The target is an ester cyclase from a Bacteroidota bacterium.

Target sequence: MNKNEELVRNVFKVWETGNTEEIEQYTDSNFMEHTPDPAFKSDKKGIEYVKDLISTYREAFSNLKVDIKQVITNENKAVVYSTFKGKHTGMLNDIPPTNKEVSFDNIDIMEINNGKISGHWGIADNLNLMMQIGVLTEAELHPH

Starting nanobody, numbered sequentially along the chain: EVQLVESGGGLVQAGGSLRLSCVASGISLSSDALAWYRQPPGNERDWVATIKGDRTWYADSVKGRFTVSRDNAKNTLYLQMNSLEPEDTATYYCWDIDRDIWGQGTLVTVSS

All structures and outcomes here come from computation, and none has been measured in an assay.

## Variant 1: T50V, R55K, I97V

In the binder's CDR2, Thr50 grazes target Pro97 and Arg55 forms a salt bridge with target Glu59. In CDR3, Ile97 packs against target Thr89, Pro97 and Asn99.

The variant is predicted to bind much more tightly and becomes the reference. Val50 packs against target Met91 and Pro97, Lys55 preserves the salt bridge, and Val97 keeps its neighbors but loses a backbone hydrogen bond to Asn99. Elsewhere, binder Tyr37 gains a hydrogen bond to the target's Pro97 backbone, while binder Lys52 loses one to target Ser62. Replacing a hydroxyl with a methyl at position 50 plausibly suits the nonpolar surface, though no change is tested alone.

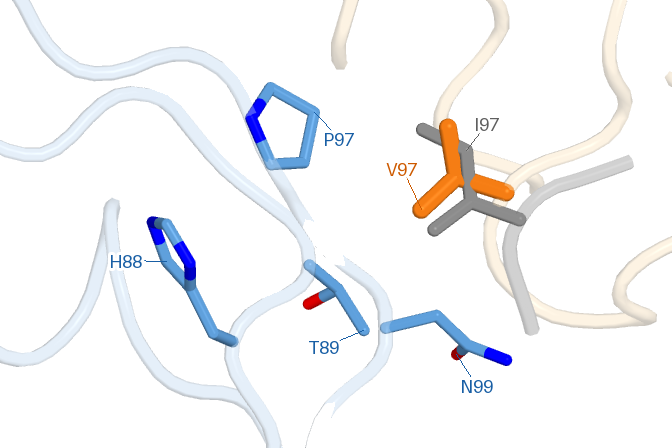
I97V beside target His88, Thr89, Pro97 and Asn99, with the old side chain gray, the new one orange and target residues blue. Throughout, dashed lines are the polar contacts of just the one model drawn; some don't hold up in repeat predictions, and the text doesn't count them.

## Variant 2: K55A, V97I, D100A

Binder Lys55 pairs with target Glu59, Val97 sits against target Thr89, Pro97 and Asn99, and Asp100 in CDR3 touches that same asparagine.

Predicted affinity is much lower, and the model finds no reliable binding arrangement. Alanine cannot form the salt bridge, which may explain part of the loss.

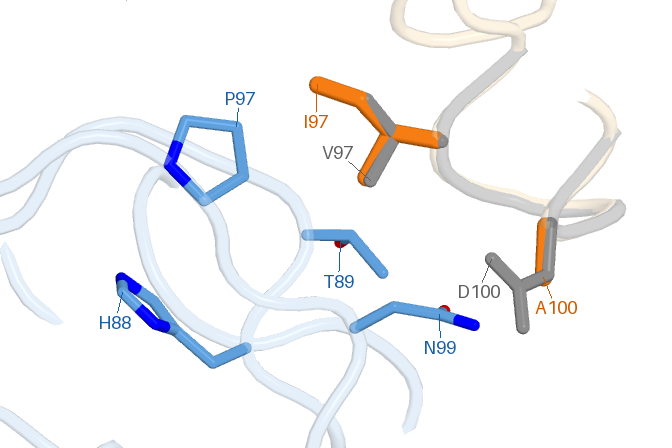
V97I and D100A laid onto the reference pose, near target Thr89, Pro97 and Asn99.

## Variant 3: A33S, W95N, V97N

Ala33 in CDR1 brushes target Thr89. In CDR3, Trp95 lies across target Pro97, Thr98 and Asn99, alongside Val97.

These changes are expected to reduce affinity. Ser33 adds a hydrogen bond to the target's Thr89 backbone and Asn97 keeps valine's partners, but Asn95 only just reaches target Asn99. Losing the broad indole surface probably outweighs the new bond.

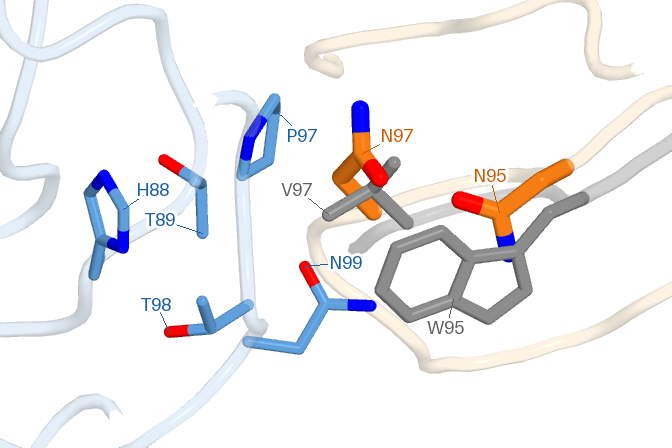
V97N and W95N near target Thr89, Pro97, Thr98 and Asn99.

## Variant 4: K55E, W95T, D98T

Binder Lys55 supplies the salt bridge, and Trp95 covers target Pro97 through Asn99. Asp98 in CDR3 lightly touches target Lys87, Thr89 and Asn99.

The variant is predicted to bind far more weakly, with no dependable pose. Glu55 would face the like charge of target Glu59, and threonine offers much less packing surface than tryptophan. Either could be responsible.

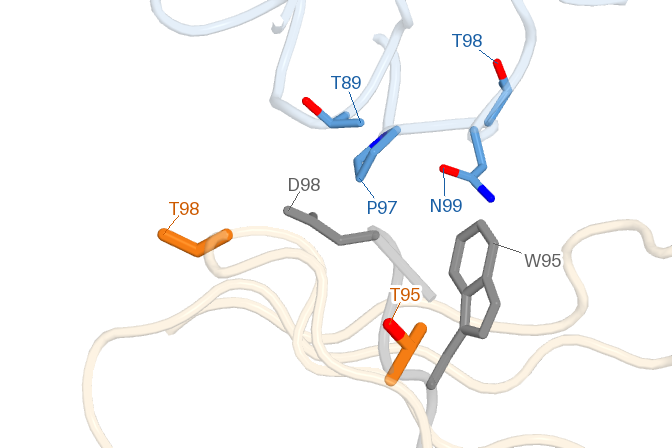
W95T and D98T with target Thr89, Pro97, Thr98 and Asn99.

## Variant 5: K52T, W57E, D98Q

In CDR2, Lys52 hydrogen-bonds to target Thr89 and the Glu59 backbone, while Trp57 rests on target Glu59 and Met91. Binder Asp98 makes only light contact.

A large drop in affinity is expected, and the binder's placement becomes uncertain. Threonine probably lacks the reach of Lys52, and Glu57 would replace an aromatic face with a negative charge beside target Glu59.

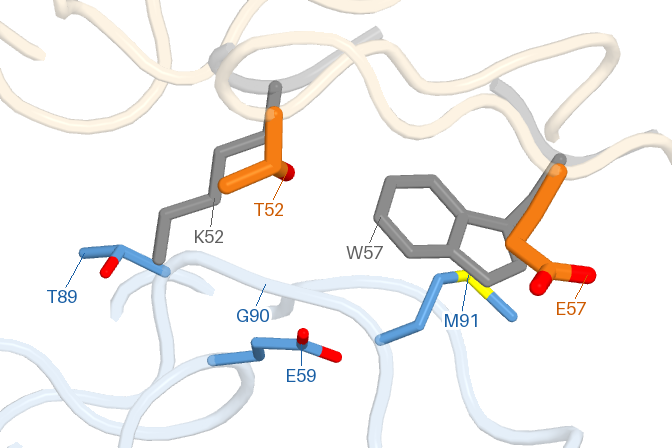
K52T and W57E with target Glu59, Thr89, Gly90 and Met91.

## Variant 6: V50E, W57K

Both binder residues touch target Met91, with Val50 also meeting Pro97 and Trp57 meeting Glu59.

Predicted affinity falls sharply, and no convincing complex emerges. Although lysine could pair with Glu59, charged groups likely make poor partners for the methionine and proline patch.

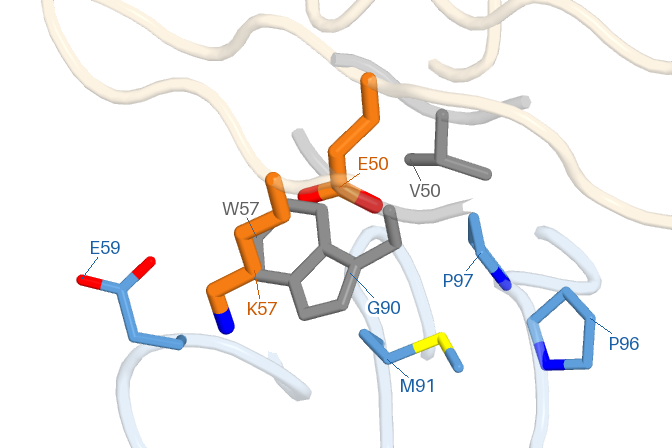
V50E and W57K with target Glu59, Met91, Pro96 and Pro97.

## Variant 7: K55R, V97N

Binder Lys55 pairs with target Glu59, and Val97 packs among target Thr89, Pro97 and Asn99.

This pair is expected to reduce affinity greatly, leaving no trustworthy pose. Asparagine may suit the site less well than nonpolar valine. Yet Asn97 held its contacts in variant 3 and Arg55 formed the starting salt bridge, so the size of the loss is unexplained.

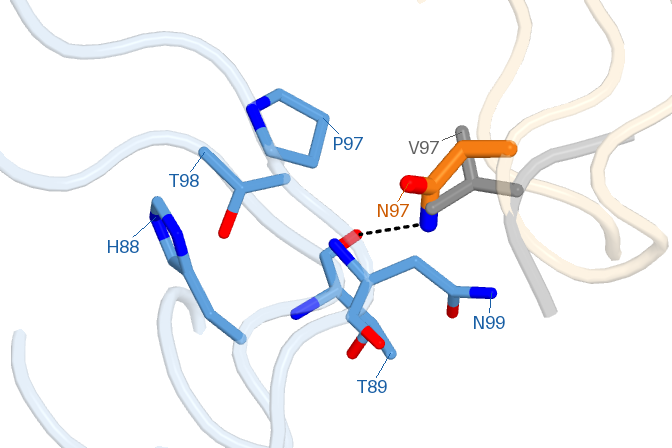
V97N with target His88, Thr89, Pro97, Thr98 and Asn99.

## Variant 8: K52R, D98P, D100N

Binder Lys52 links target Glu59 and Thr89. Asp98 skims the target surface, and Asp100 lies against target Asn99.

The variant is predicted to bind more weakly. Pro98 remains peripheral, and Asn100 gains a hydrogen bond to target Asn99. Arg52 keeps the bond to the Glu59 backbone but loses Thr89, suggesting that positive charge alone is not enough here.

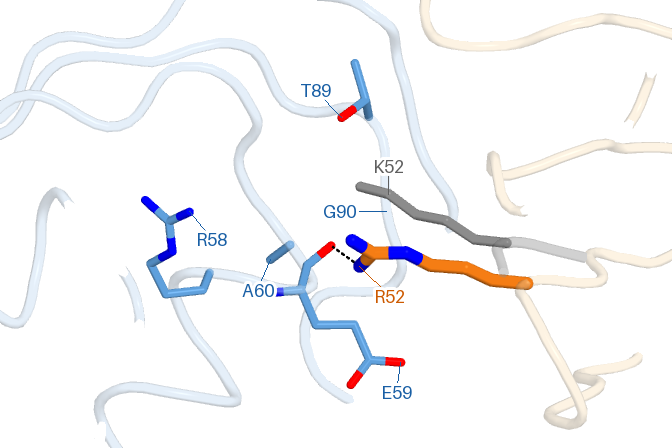
K52R near target Arg58, Glu59, Ala60, Thr89 and Gly90.

## Variant 9: D54E, K55R, T56I

Of these adjacent CDR2 residues, only Lys55 steadily contacts the target, at Glu59.

Predicted affinity is higher, and this variant becomes the reference. Arg55 maintains the salt bridge and packing, while Glu54 and Ile56 make no lasting target contact. The contacts do not explain the gain, although an effect on loop shape is possible.

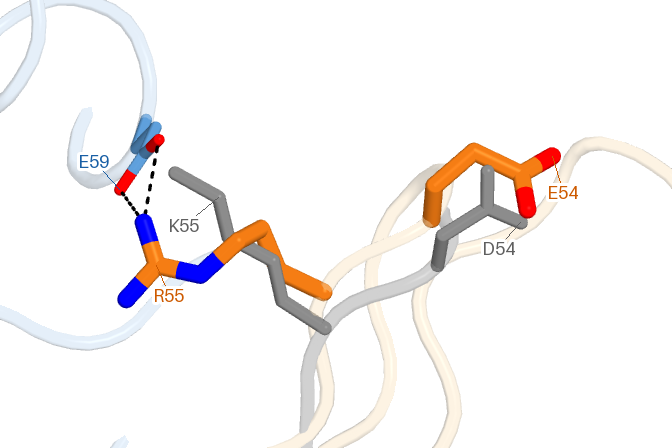
K55R and D54E near target Glu59.

## Variant 10: V50I, K52H, W57V

Binder Val50 packs on target Met91 and Pro97, Lys52 bonds to Glu59 and Thr89, and Trp57 spans Glu59 and Met91.

The changes are expected to reduce affinity. Ile50 and His52 keep their predecessors' contacts, and both also reach target Gly90. Binder Ala33 and Asp98 gain contacts too. Val57, however, touches only Met91, so the lost aromatic coverage or the loss of lysine's charge may outweigh these additions.

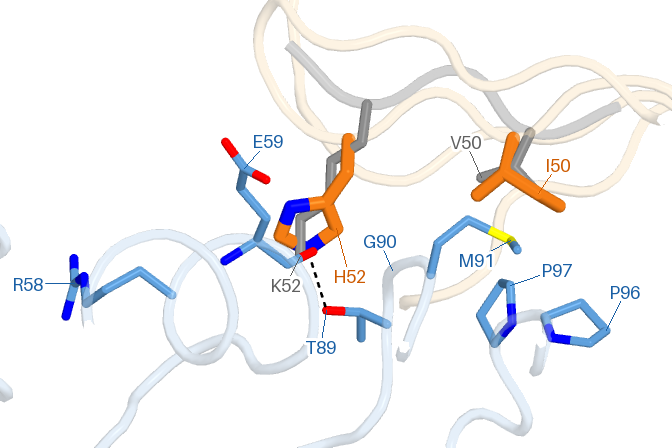
K52H and V50I near target Glu59, Thr89, Gly90, Met91 and Pro97.

## Variant 11: V50T, I56T, V97I

These changes restore starting residues. Binder Val50 touches target Met91 and Pro97, Val97 touches Thr89 and Pro97, and Ile56 has no steady partner.

The variant is predicted to bind much more weakly and has no well-defined pose. Together with variant 1, this suggests that at least one of the valines matters, without showing which.

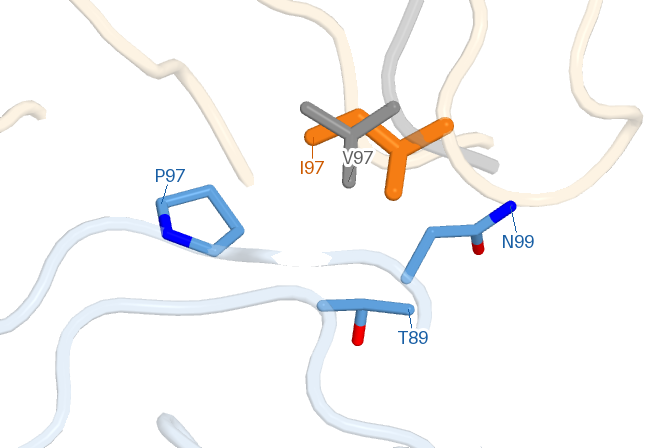
V97I with target Thr89, Pro97 and Asn99.

## Variant 12: V50G, D98Y, D100V

Binder Val50 sits on the target's Met91 and Pro97 patch, Asp98 makes glancing contacts, and Asp100 meets target Asn99.

Predicted affinity is far lower, and the model cannot place the binder reliably. Glycine removes the side chain that covered the patch, a likely cost, though the CDR3 changes may contribute.

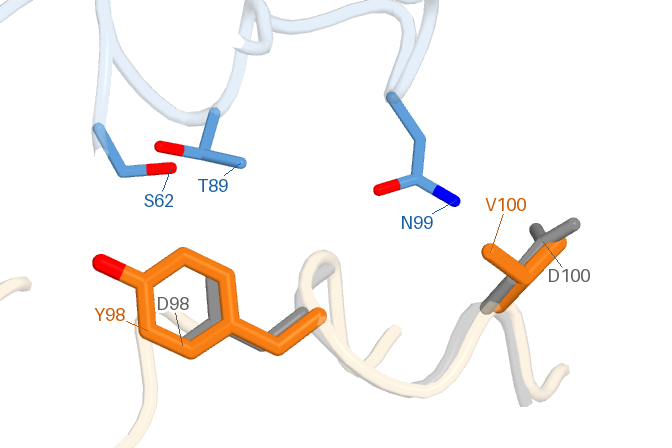
D98Y and D100V laid onto the reference pose, near target Ser62, Thr89 and Asn99.

## Variant 13: K52S, V97S

Binder Lys52 bonds to target Glu59 and Thr89, while Val97 packs against Thr89 and Pro97.

A large reduction in affinity is expected, and the binder shifts on the target. Ser52 makes only faint contacts, and Ser97 hydrogen-bonds to the target's Pro97 backbone. Binder Trp47, Trp57 and Trp95 lose their packing on target Pro96, Glu59 and Pro97, respectively, despite new contacts elsewhere. The small serines seem unable to hold the original arrangement.

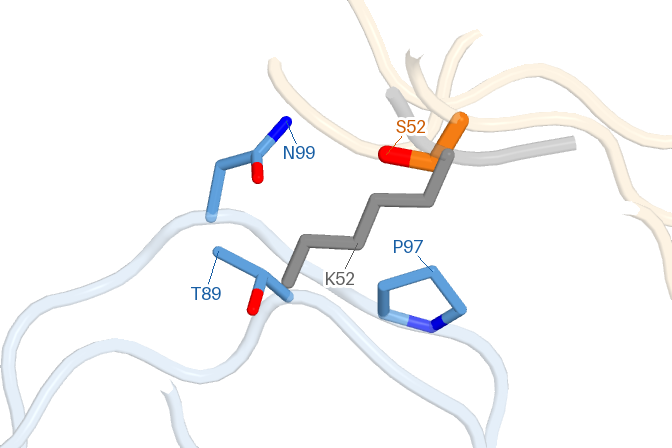
K52S near target Thr89, Pro97 and Asn99, with the earlier binder laid onto the new pose.

## Variant 14: L29S, A33S

In CDR1, Leu29 has no stable target contact, and Ala33 only grazes target Thr89.

The variant is predicted to bind more tightly and becomes the reference. Ser29 stays clear of the target, while Ser33 packs against Thr89 and hydrogen-bonds to its backbone. That bond is the likeliest benefit, although Ser29 may act indirectly. Ser33 made the same bond in variant 3, where the accompanying changes may have masked its value.

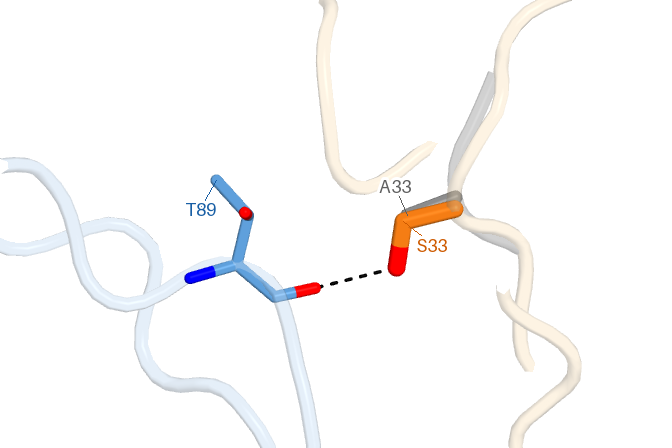
A33S beside target Thr89.

## Variant 15: K52F, R55T, D98Y

Binder Lys52 hydrogen-bonds to target Glu59 and Thr89, Arg55 forms the salt bridge, and Asp98 brushes target Thr89 and Asn99.

Predicted affinity drops steeply, with no credible pose. Phenylalanine cannot make lysine's side-chain hydrogen bonds and threonine cannot form a salt bridge, so the binder probably loses its hold around Glu59.

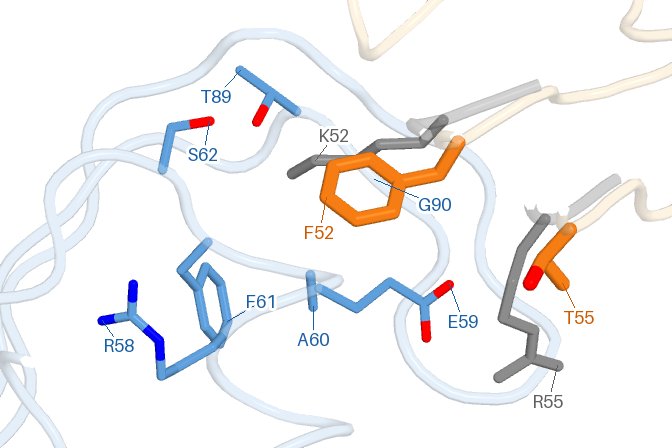
K52F and R55T with target Arg58 through Ser62, Thr89 and Gly90.

## What the predictions favor

Variant 14 is the best design overall and is predicted to bind much more tightly than the starting nanobody, in a confidently modelled complex. It carries L29S, A33S, T50V, D54E, T56I and I97V.

Final sequence: EVQLVESGGGLVQAGGSLRLSCVASGISSSSDSLAWYRQPPGNERDWVAVIKGERIWYADSVKGRFTVSRDNAKNTLYLQMNSLEPEDTATYYCWDVDRDIWGQGTLVTVSS

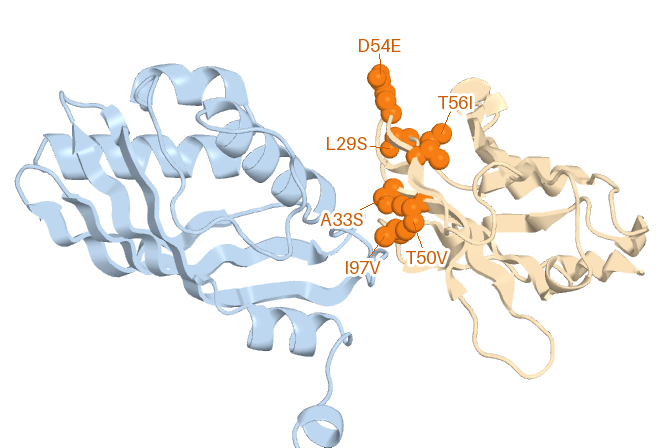
The final complex, with the target pale blue, the binder pale orange and side chains that differ from the start as orange spheres.

Around target Glu59 and Thr89, the predictions favor a positive side chain at binder position 55, lysine at 52 for hydrogen bonding, and a small hydroxyl group at 33. Over target Met91 and the loop from Pro96 to Asn99, they favor compact valines at 50 and 97 among the tryptophans at 47, 57 and 95. Trp47 is never varied, so its role rests on contacts alone. Binder Asp100 adds a hydrogen bond to target Asn99.

The predictions argue against placing charge on the nonpolar patch, removing or reversing the charge at 55, replacing Lys52, and shrinking Trp57 or Trp95. An added hydrogen bond does not appear to make up for lost packing. Because every variant combines changes, these preferences remain inferences about individual positions.